Interviewer: A glutamate projects from a loop beside the helices of our target, the Streptococcus bacteriocin immunity protein, where a 66-residue minibinder meets it.

The target's sequence is MEKQSQLQILIHSLYNNKEISLTEDFRKQLLETAKQFSSSNEDLLAVRLSFAVSKELLSFKGEPPTELLDLAKFVQKKEAKYKQGIVWSGIFKI

The starting binder is NNFLDAYGDSAERRERARAILRRLIRRTLRERGITLSRSRLWAIRFSVLDIARSPEEMRAAVERVL

Computed backbone of the complex, before any changes:
């Protein structure tokens, strides 16, 4: 019954991978987001995490970790759905 | 809903921002003689569009990461 959401899976995969060097601020934001899963909507959490994900992606000089890219794509998809729900024509996309 | 009244302008502004960023990245890559993977290009485009609020910030972000 208590299945992990896709966002939980992505955050745990990224946070627990010792081979990935994340900034301390980003690690704290991932942890804080994880603490809110029981009390907040997954879509809201993903949208709120967007800025932090973008900052972390820009901190990499080379190829970003696959796990970070996967999280970023999930966040982008949630942002697109949020924009579609507001813009009835569905014209917003990156 | 004041936030929502800007959707038409917002969509057009985002499209212009995307065009500006595409040209800026292309020019910077050419000037520096570097090539990026598709994943790296995607990450830069996504992140800069999410963070930058002006053409000046866009240029600074691109110059920092390239």
């Amino acid at each position: 019954m208590e299945k992990q959401s896709q966002l939980q899976i992505l955050i745990h995969s990224l946070y627990n991978n010792k081979e990935i060097s994340l900034t301390e601020d980003f690690r704290k934001q991932l942890l804080e987001t994880a603490k809110q899963f029981s009390s907040s909507n997954e879509d809201l959490l993903a949208v709120r995490l967007s800025f932090a994900v973008s900052k972390e992606l820009l901190s990499f000089k080379g190829e970003p970790p696959t796990e970070l890219l996967d999280l970023a794509k999930f966040v982008q998809k949630k942002e697109a759905k949020y924009k579609q729900g507001i813009v009835w024509s569905g014209i917003f996309k990156i | 809903n004041n936030f929502l009244d800007a959707y038409g302008d917002s969509a057009e502004r985002r499209e212009r921002a995307r065009a500006i960023l595409r040209r800026l990245i292309r020019r910077t890559l050419r000037e520096r003689g570097i090539t990026l993977s598709r994943s790296r290009l995607w990450a830069i485009r996504f992140s800069v569009l999410d963070i930058a609020r002006s053409p000046e910030e866009m240029r600074a972000a691109v110059e920092r990461v390239l």

What kind of evidence do we have?

Designer: Every structure and outcome here is a computed prediction, untested by experiment. Each binder mutant is compared with the incumbent, the best design so far.

Interviewer: What comes of arginine 14 to valine in helix 1, with arginine 64 to glutamate in helix 3?

Designer: Computed binding goes down sharply. Originally, binder Arg14 lies against target Phe92, near the like-charged Lys83, and the backbone of binder Arg64 hydrogen-bonds to target Lys61. The mutant has no reliable placement, and neither substitution can be singled out.

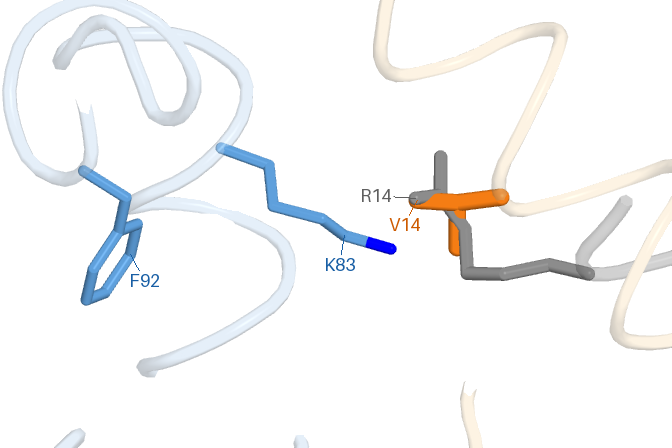
Arginine 14 to valine, with the old side chain gray, the new one orange, and target Lys83 and Phe92 blue. In every panel, a dashed line is a polar contact in that particular model; only those that persist from model to model count as bonds in the text.

Interviewer: And serine 37 to methionine, in the loop before helix 2?

Designer: It is expected to reduce affinity greatly. Ser37 hydrogen-bonds to that loop glutamate, target Glu63. A greasy side chain may suit this polar spot poorly, though the mutant's position is uncertain.

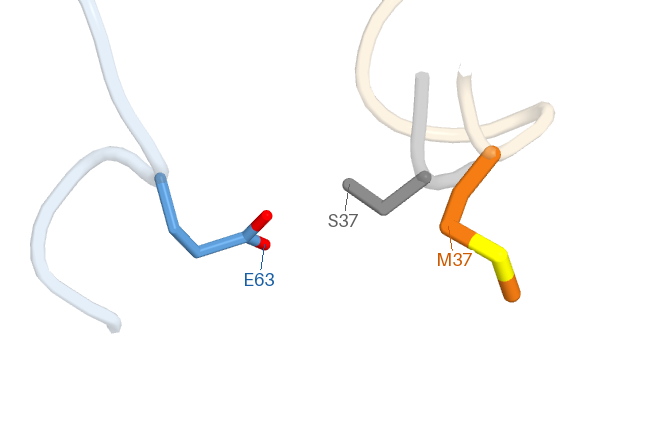
Serine 37 to methionine, overlaid on the earlier pose beside target Glu63.

Interviewer: Arginine 40 to phenylalanine, in helix 2?

Designer: That is predicted to weaken binding. Arg40 donates hydrogen bonds to the target backbone at Phe60 and Gly62. A phenyl ring cannot, which may be why no convincing complex forms.

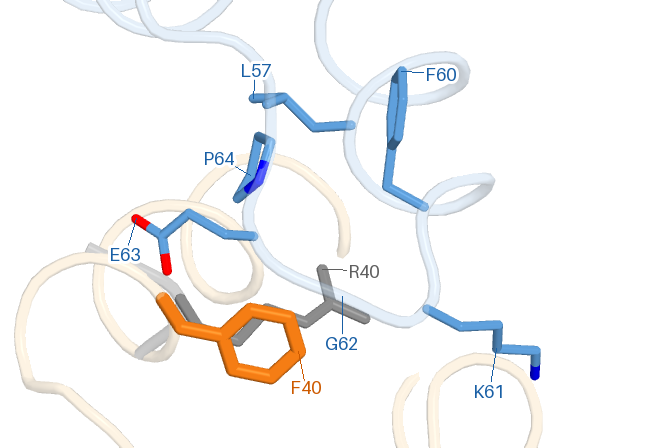
Arginine 40 to phenylalanine, overlaid on the earlier pose near target Phe60, Lys61 and Gly62.

Interviewer: Serine 47 to alanine, further along that helix?

Designer: This mutant is more likely to bind, by the model, and becomes the incumbent. Ser47 hydrogen-bonds to the backbone of target Ser54 and rests against Ser54 and Leu58. Alanine gives up the bond but adds target Leu57 as the binder shifts, suggesting that this leucine-lined spot prefers a small nonpolar group.

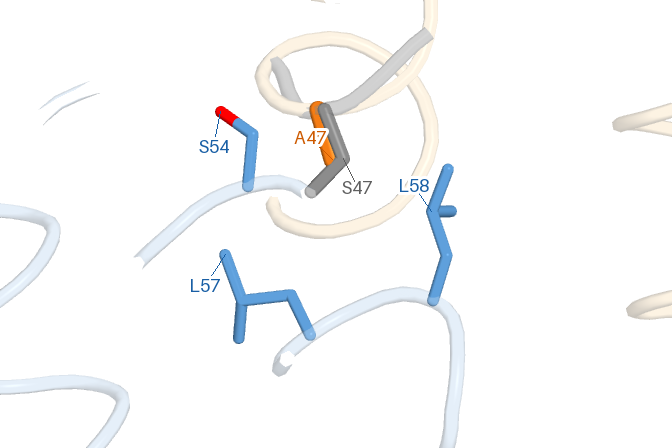
Serine 47 to alanine, among target Ser54, Leu57 and Leu58.

Interviewer: What about phenylalanine 3 to methionine in helix 1, plus tryptophan 42 to aspartate in helix 2?

Designer: Predicted affinity falls steeply. Phe3 has no stable contact, whereas Trp42 covers target Ala72, Lys73 and Gln76. Trading that broad ring for a small charge plausibly explains the failure to dock clearly, but the substitutions are not separated.

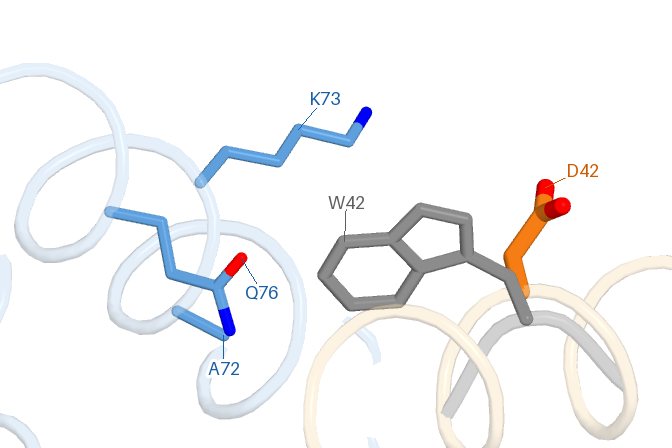
Tryptophan 42 to aspartate, by target Ala72, Lys73 and Gln76.

Interviewer: Alanine 47 to glutamine?

Designer: The model makes binding far less likely and finds no dependable arrangement. Glutamine is probably too long and polar for alanine's niche between target Ser54, Leu57 and Leu58.

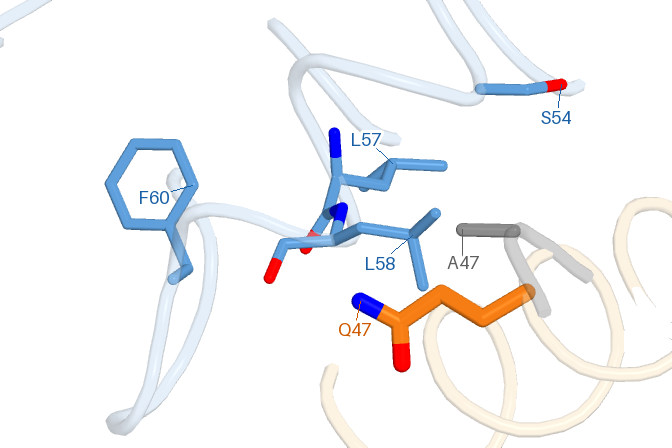
Alanine 47 to glutamine, with target Ser54, Leu57, Leu58 and Phe60.

Interviewer: Alanine 47 to glycine, with tyrosine 7 to phenylalanine in helix 1?

Designer: Computed binding goes down. The binder shifts, and Gly47 only grazes target Ser54 and Leu58. Phe7 brushes target Trp88, where Tyr7 has no lasting contact. I suspect the missing methyl group, though either substitution could contribute.

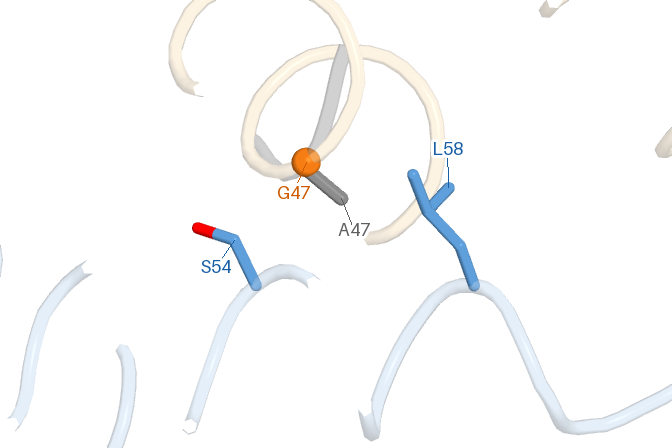
Alanine 47 to glycine near target Ser54 and Leu58, with the old binder overlaid on the new pose.

Interviewer: Aspartate 50 to arginine, in helix 2?

Designer: It is expected to enhance affinity greatly, and joins Ala47 in the incumbent. Binder Asp50 hydrogen-bonds to target Ser50 and Ser54 but sits near the negative Glu79. Arginine exchanges those bonds for a salt bridge with Glu79, and binder Phe46 gains contact with target Val75. Turning repulsion into attraction probably supplies part of the benefit.

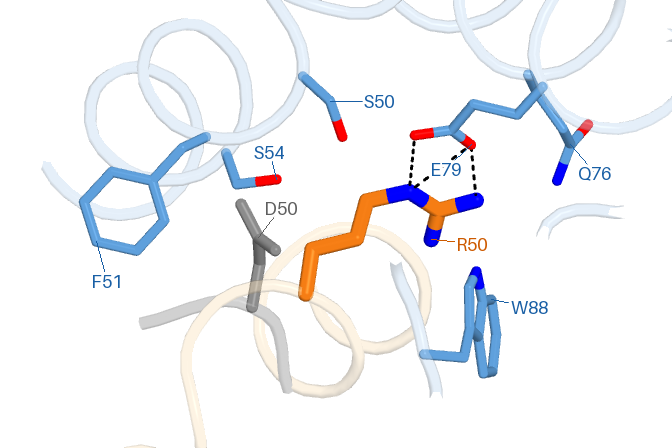
Aspartate 50 to arginine, with target Ser50, Ser54 and Glu79.

Interviewer: Arginine 14 to leucine together with serine 37 to lysine?

Designer: Predicted binding holds level, so the incumbent stays. Position 14 trades a glancing contact with target Lys83 for one with Trp88. Lys37 merely skims target Glu63, while binder Arg40 settles against target Gly62. The serine's hydrogen bond appears dispensable in this setting.

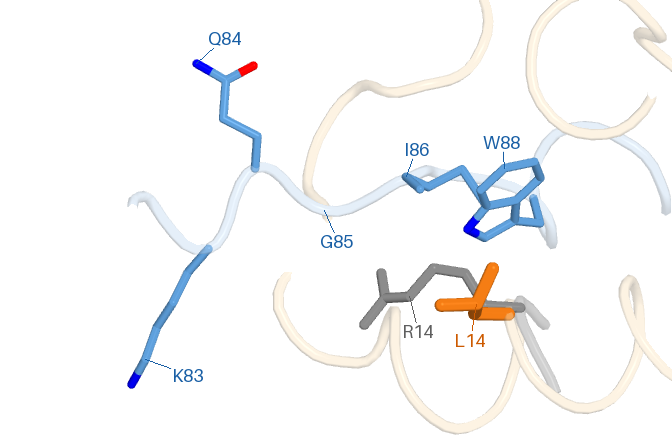
Arginine 14 to leucine, near target Lys83, Ile86 and Trp88.

Interviewer: Tyrosine 7 to glutamine?

Designer: Expected affinity hardly moves, and tyrosine is kept. Its faint contact with target Lys83 disappears, and binder Arg40 again meets target Gly62. Position 7 seems peripheral.

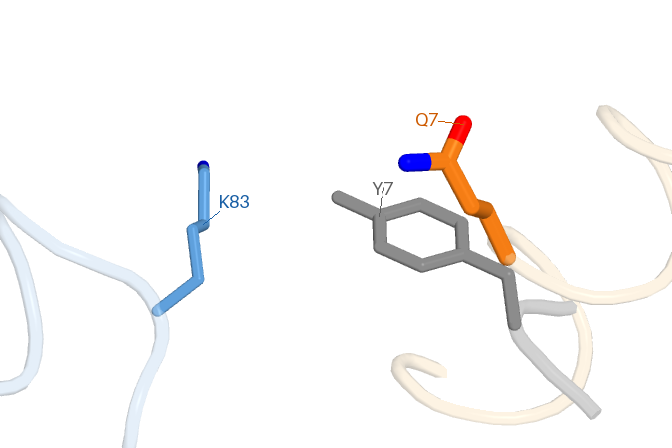
Tyrosine 7 to glutamine, beside target Lys83.

Interviewer: Arginine 50 to lysine?

Designer: This is predicted to weaken binding. Lysine keeps the salt bridge to target Glu79, hydrogen-bonds to target Ser50 and lies along target Phe51 and Ser54, yet binder Phe46 loses target Val75. Charge alone seems insufficient, and arginine's longer reach may seat the helix better.

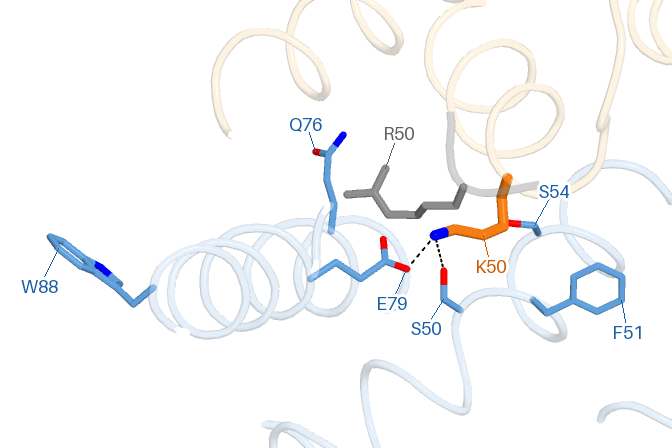
Arginine 50 to lysine, with target Ser50, Phe51, Ser54 and Glu79.

Interviewer: Arginine 14 to aspartate?

Designer: Binding is about as likely as before, by the model, and the incumbent stands. Arg14 only brushes target Lys83, and aspartate finds no regular partner, so charge here apparently matters little.

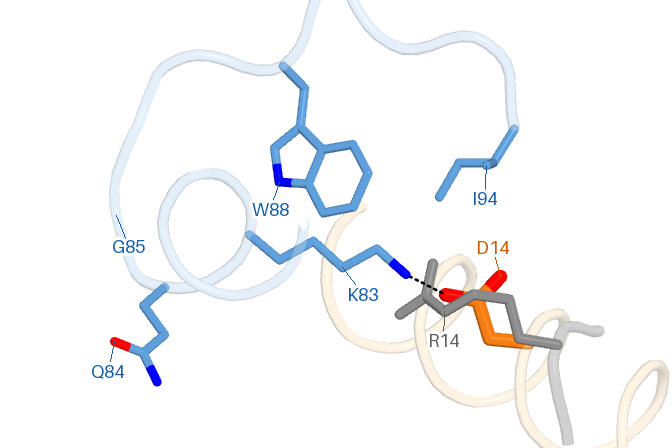
Arginine 14 to aspartate, near target Lys83, Gln84 and Trp88.

Interviewer: Isoleucine 51 to valine in helix 2, with alanine 61 to isoleucine in helix 3?

Designer: Computed binding goes up, and both enter the incumbent. Binder Val51 keeps isoleucine's contacts with target Phe51, Ser54, Lys55 and Leu58. Binder Ile61 reaches Leu58, which alanine does not, while binder Val48 lets go of it and Arg40 gains target Gly62. The pair may fit around Leu58 more snugly, but neither earns the credit alone.

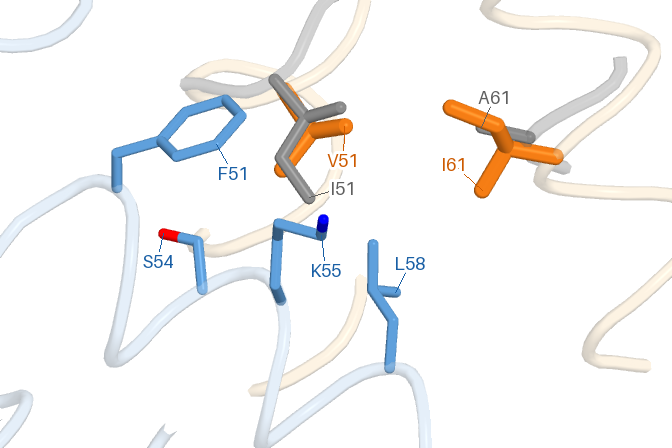
Isoleucine 51 to valine and alanine 61 to isoleucine, with target Phe51, Ser54, Lys55 and Leu58.

Interviewer: Arginine 53 to lysine, in the loop after helix 2?

Designer: Predicted affinity is essentially unchanged, so arginine remains. It lightly touches target Gly90 and Ile91, and lysine grazes just Ile91.

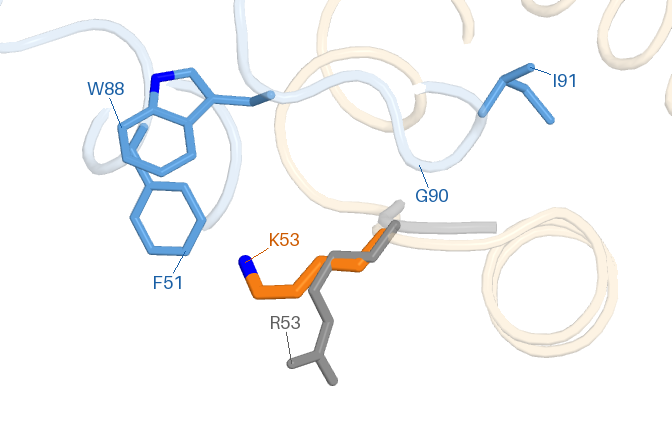
Arginine 53 to lysine, near target Gly90 and Ile91.

Interviewer: And arginine 53 to glutamine?

Designer: Computed binding stays much the same, with no change of incumbent. Glutamine skims target Ser89 and Gly90, suggesting that this edge position needs no positive charge.

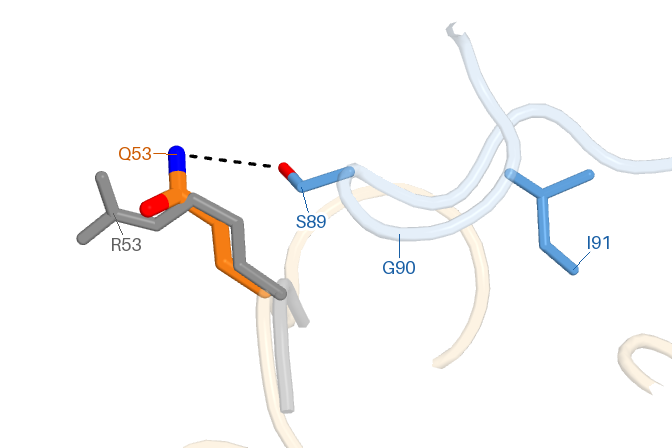
Arginine 53 to glutamine, by target Ser89, Gly90 and Ile91.

Interviewer: Arginine 14 to tyrosine with alanine 47 to leucine?

Designer: Together they are expected to reduce affinity severely, leaving no trustworthy pose. Arg14 scarcely meets target Ile86, whereas Ala47 nestles against target Ser54, Leu57 and Leu58. Crowding by leucine is the likelier cause.

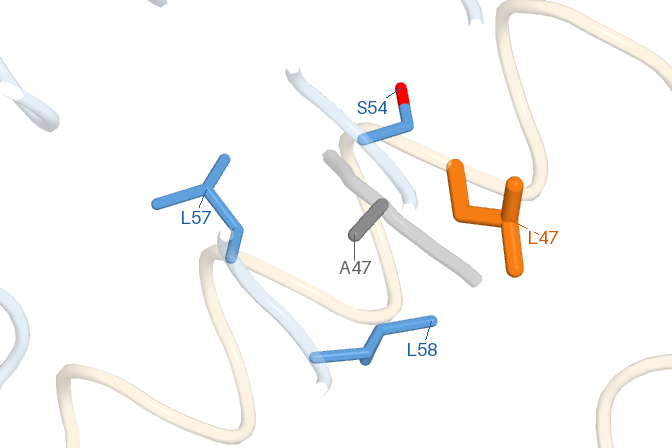
Alanine 47 to leucine, among target Ser54, Leu57 and Leu58.

Interviewer: Serine 37 to asparagine, also with alanine 47 to leucine?

Designer: Modelled binding drops steeply, and the placement is again unresolved. Ser37's hydrogen bond to target Glu63 is at stake too, but the shared leucine points to crowding at position 47, without isolating it.

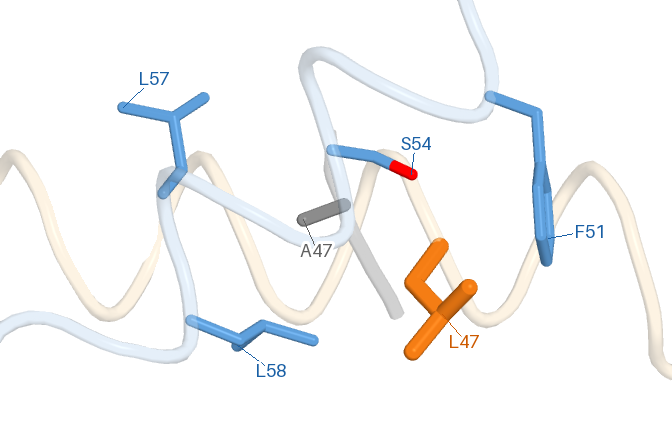
Alanine 47 to leucine, with target Phe51, Ser54, Leu57 and Leu58.

Interviewer: Which design comes out best?

Designer: The one combining serine 47 to alanine, aspartate 50 to arginine, isoleucine 51 to valine and alanine 61 to isoleucine. It is predicted to bind far better than the start, with a confidently modelled interface.

Its sequence is NNFLDAYGDSAERRERARAILRRLIRRTLRERGITLSRSRLWAIRFAVLRVARSPEEMRAIVERVL

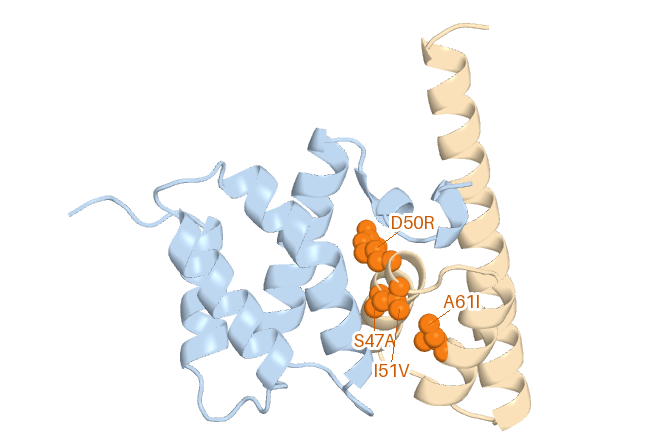
The whole final complex, target pale blue and binder pale orange, with side chains that differ from the start as orange spheres.

Interviewer: So what does this target want from a binder?

Designer: The predictions favor an interface carried by binder helix 2. Its aromatic Trp42 covers target Leu69, Ala72 and Lys73, and its Phe46 lies against target Leu57, Ala72, Val75 and Gln76. Small alanines at 43 and 47 sit against target Leu57, while the binder's nonpolar Val51, Ile61 and Val65 gather around target Leu58.

Around that core, they favor arginine at binder position 50 for target Glu79, arginine at 40 for the target's loop backbone, and polar residues at 37 and 39 beside target Glu63. Binder positions 7, 14 and 53 look tolerant in the stronger predicted designs. The model argues against a negative charge at 50, methionine at 37, phenylalanine at 40 and bulk at 47 and, less certainly, against glycine at 47 or aspartate at 42.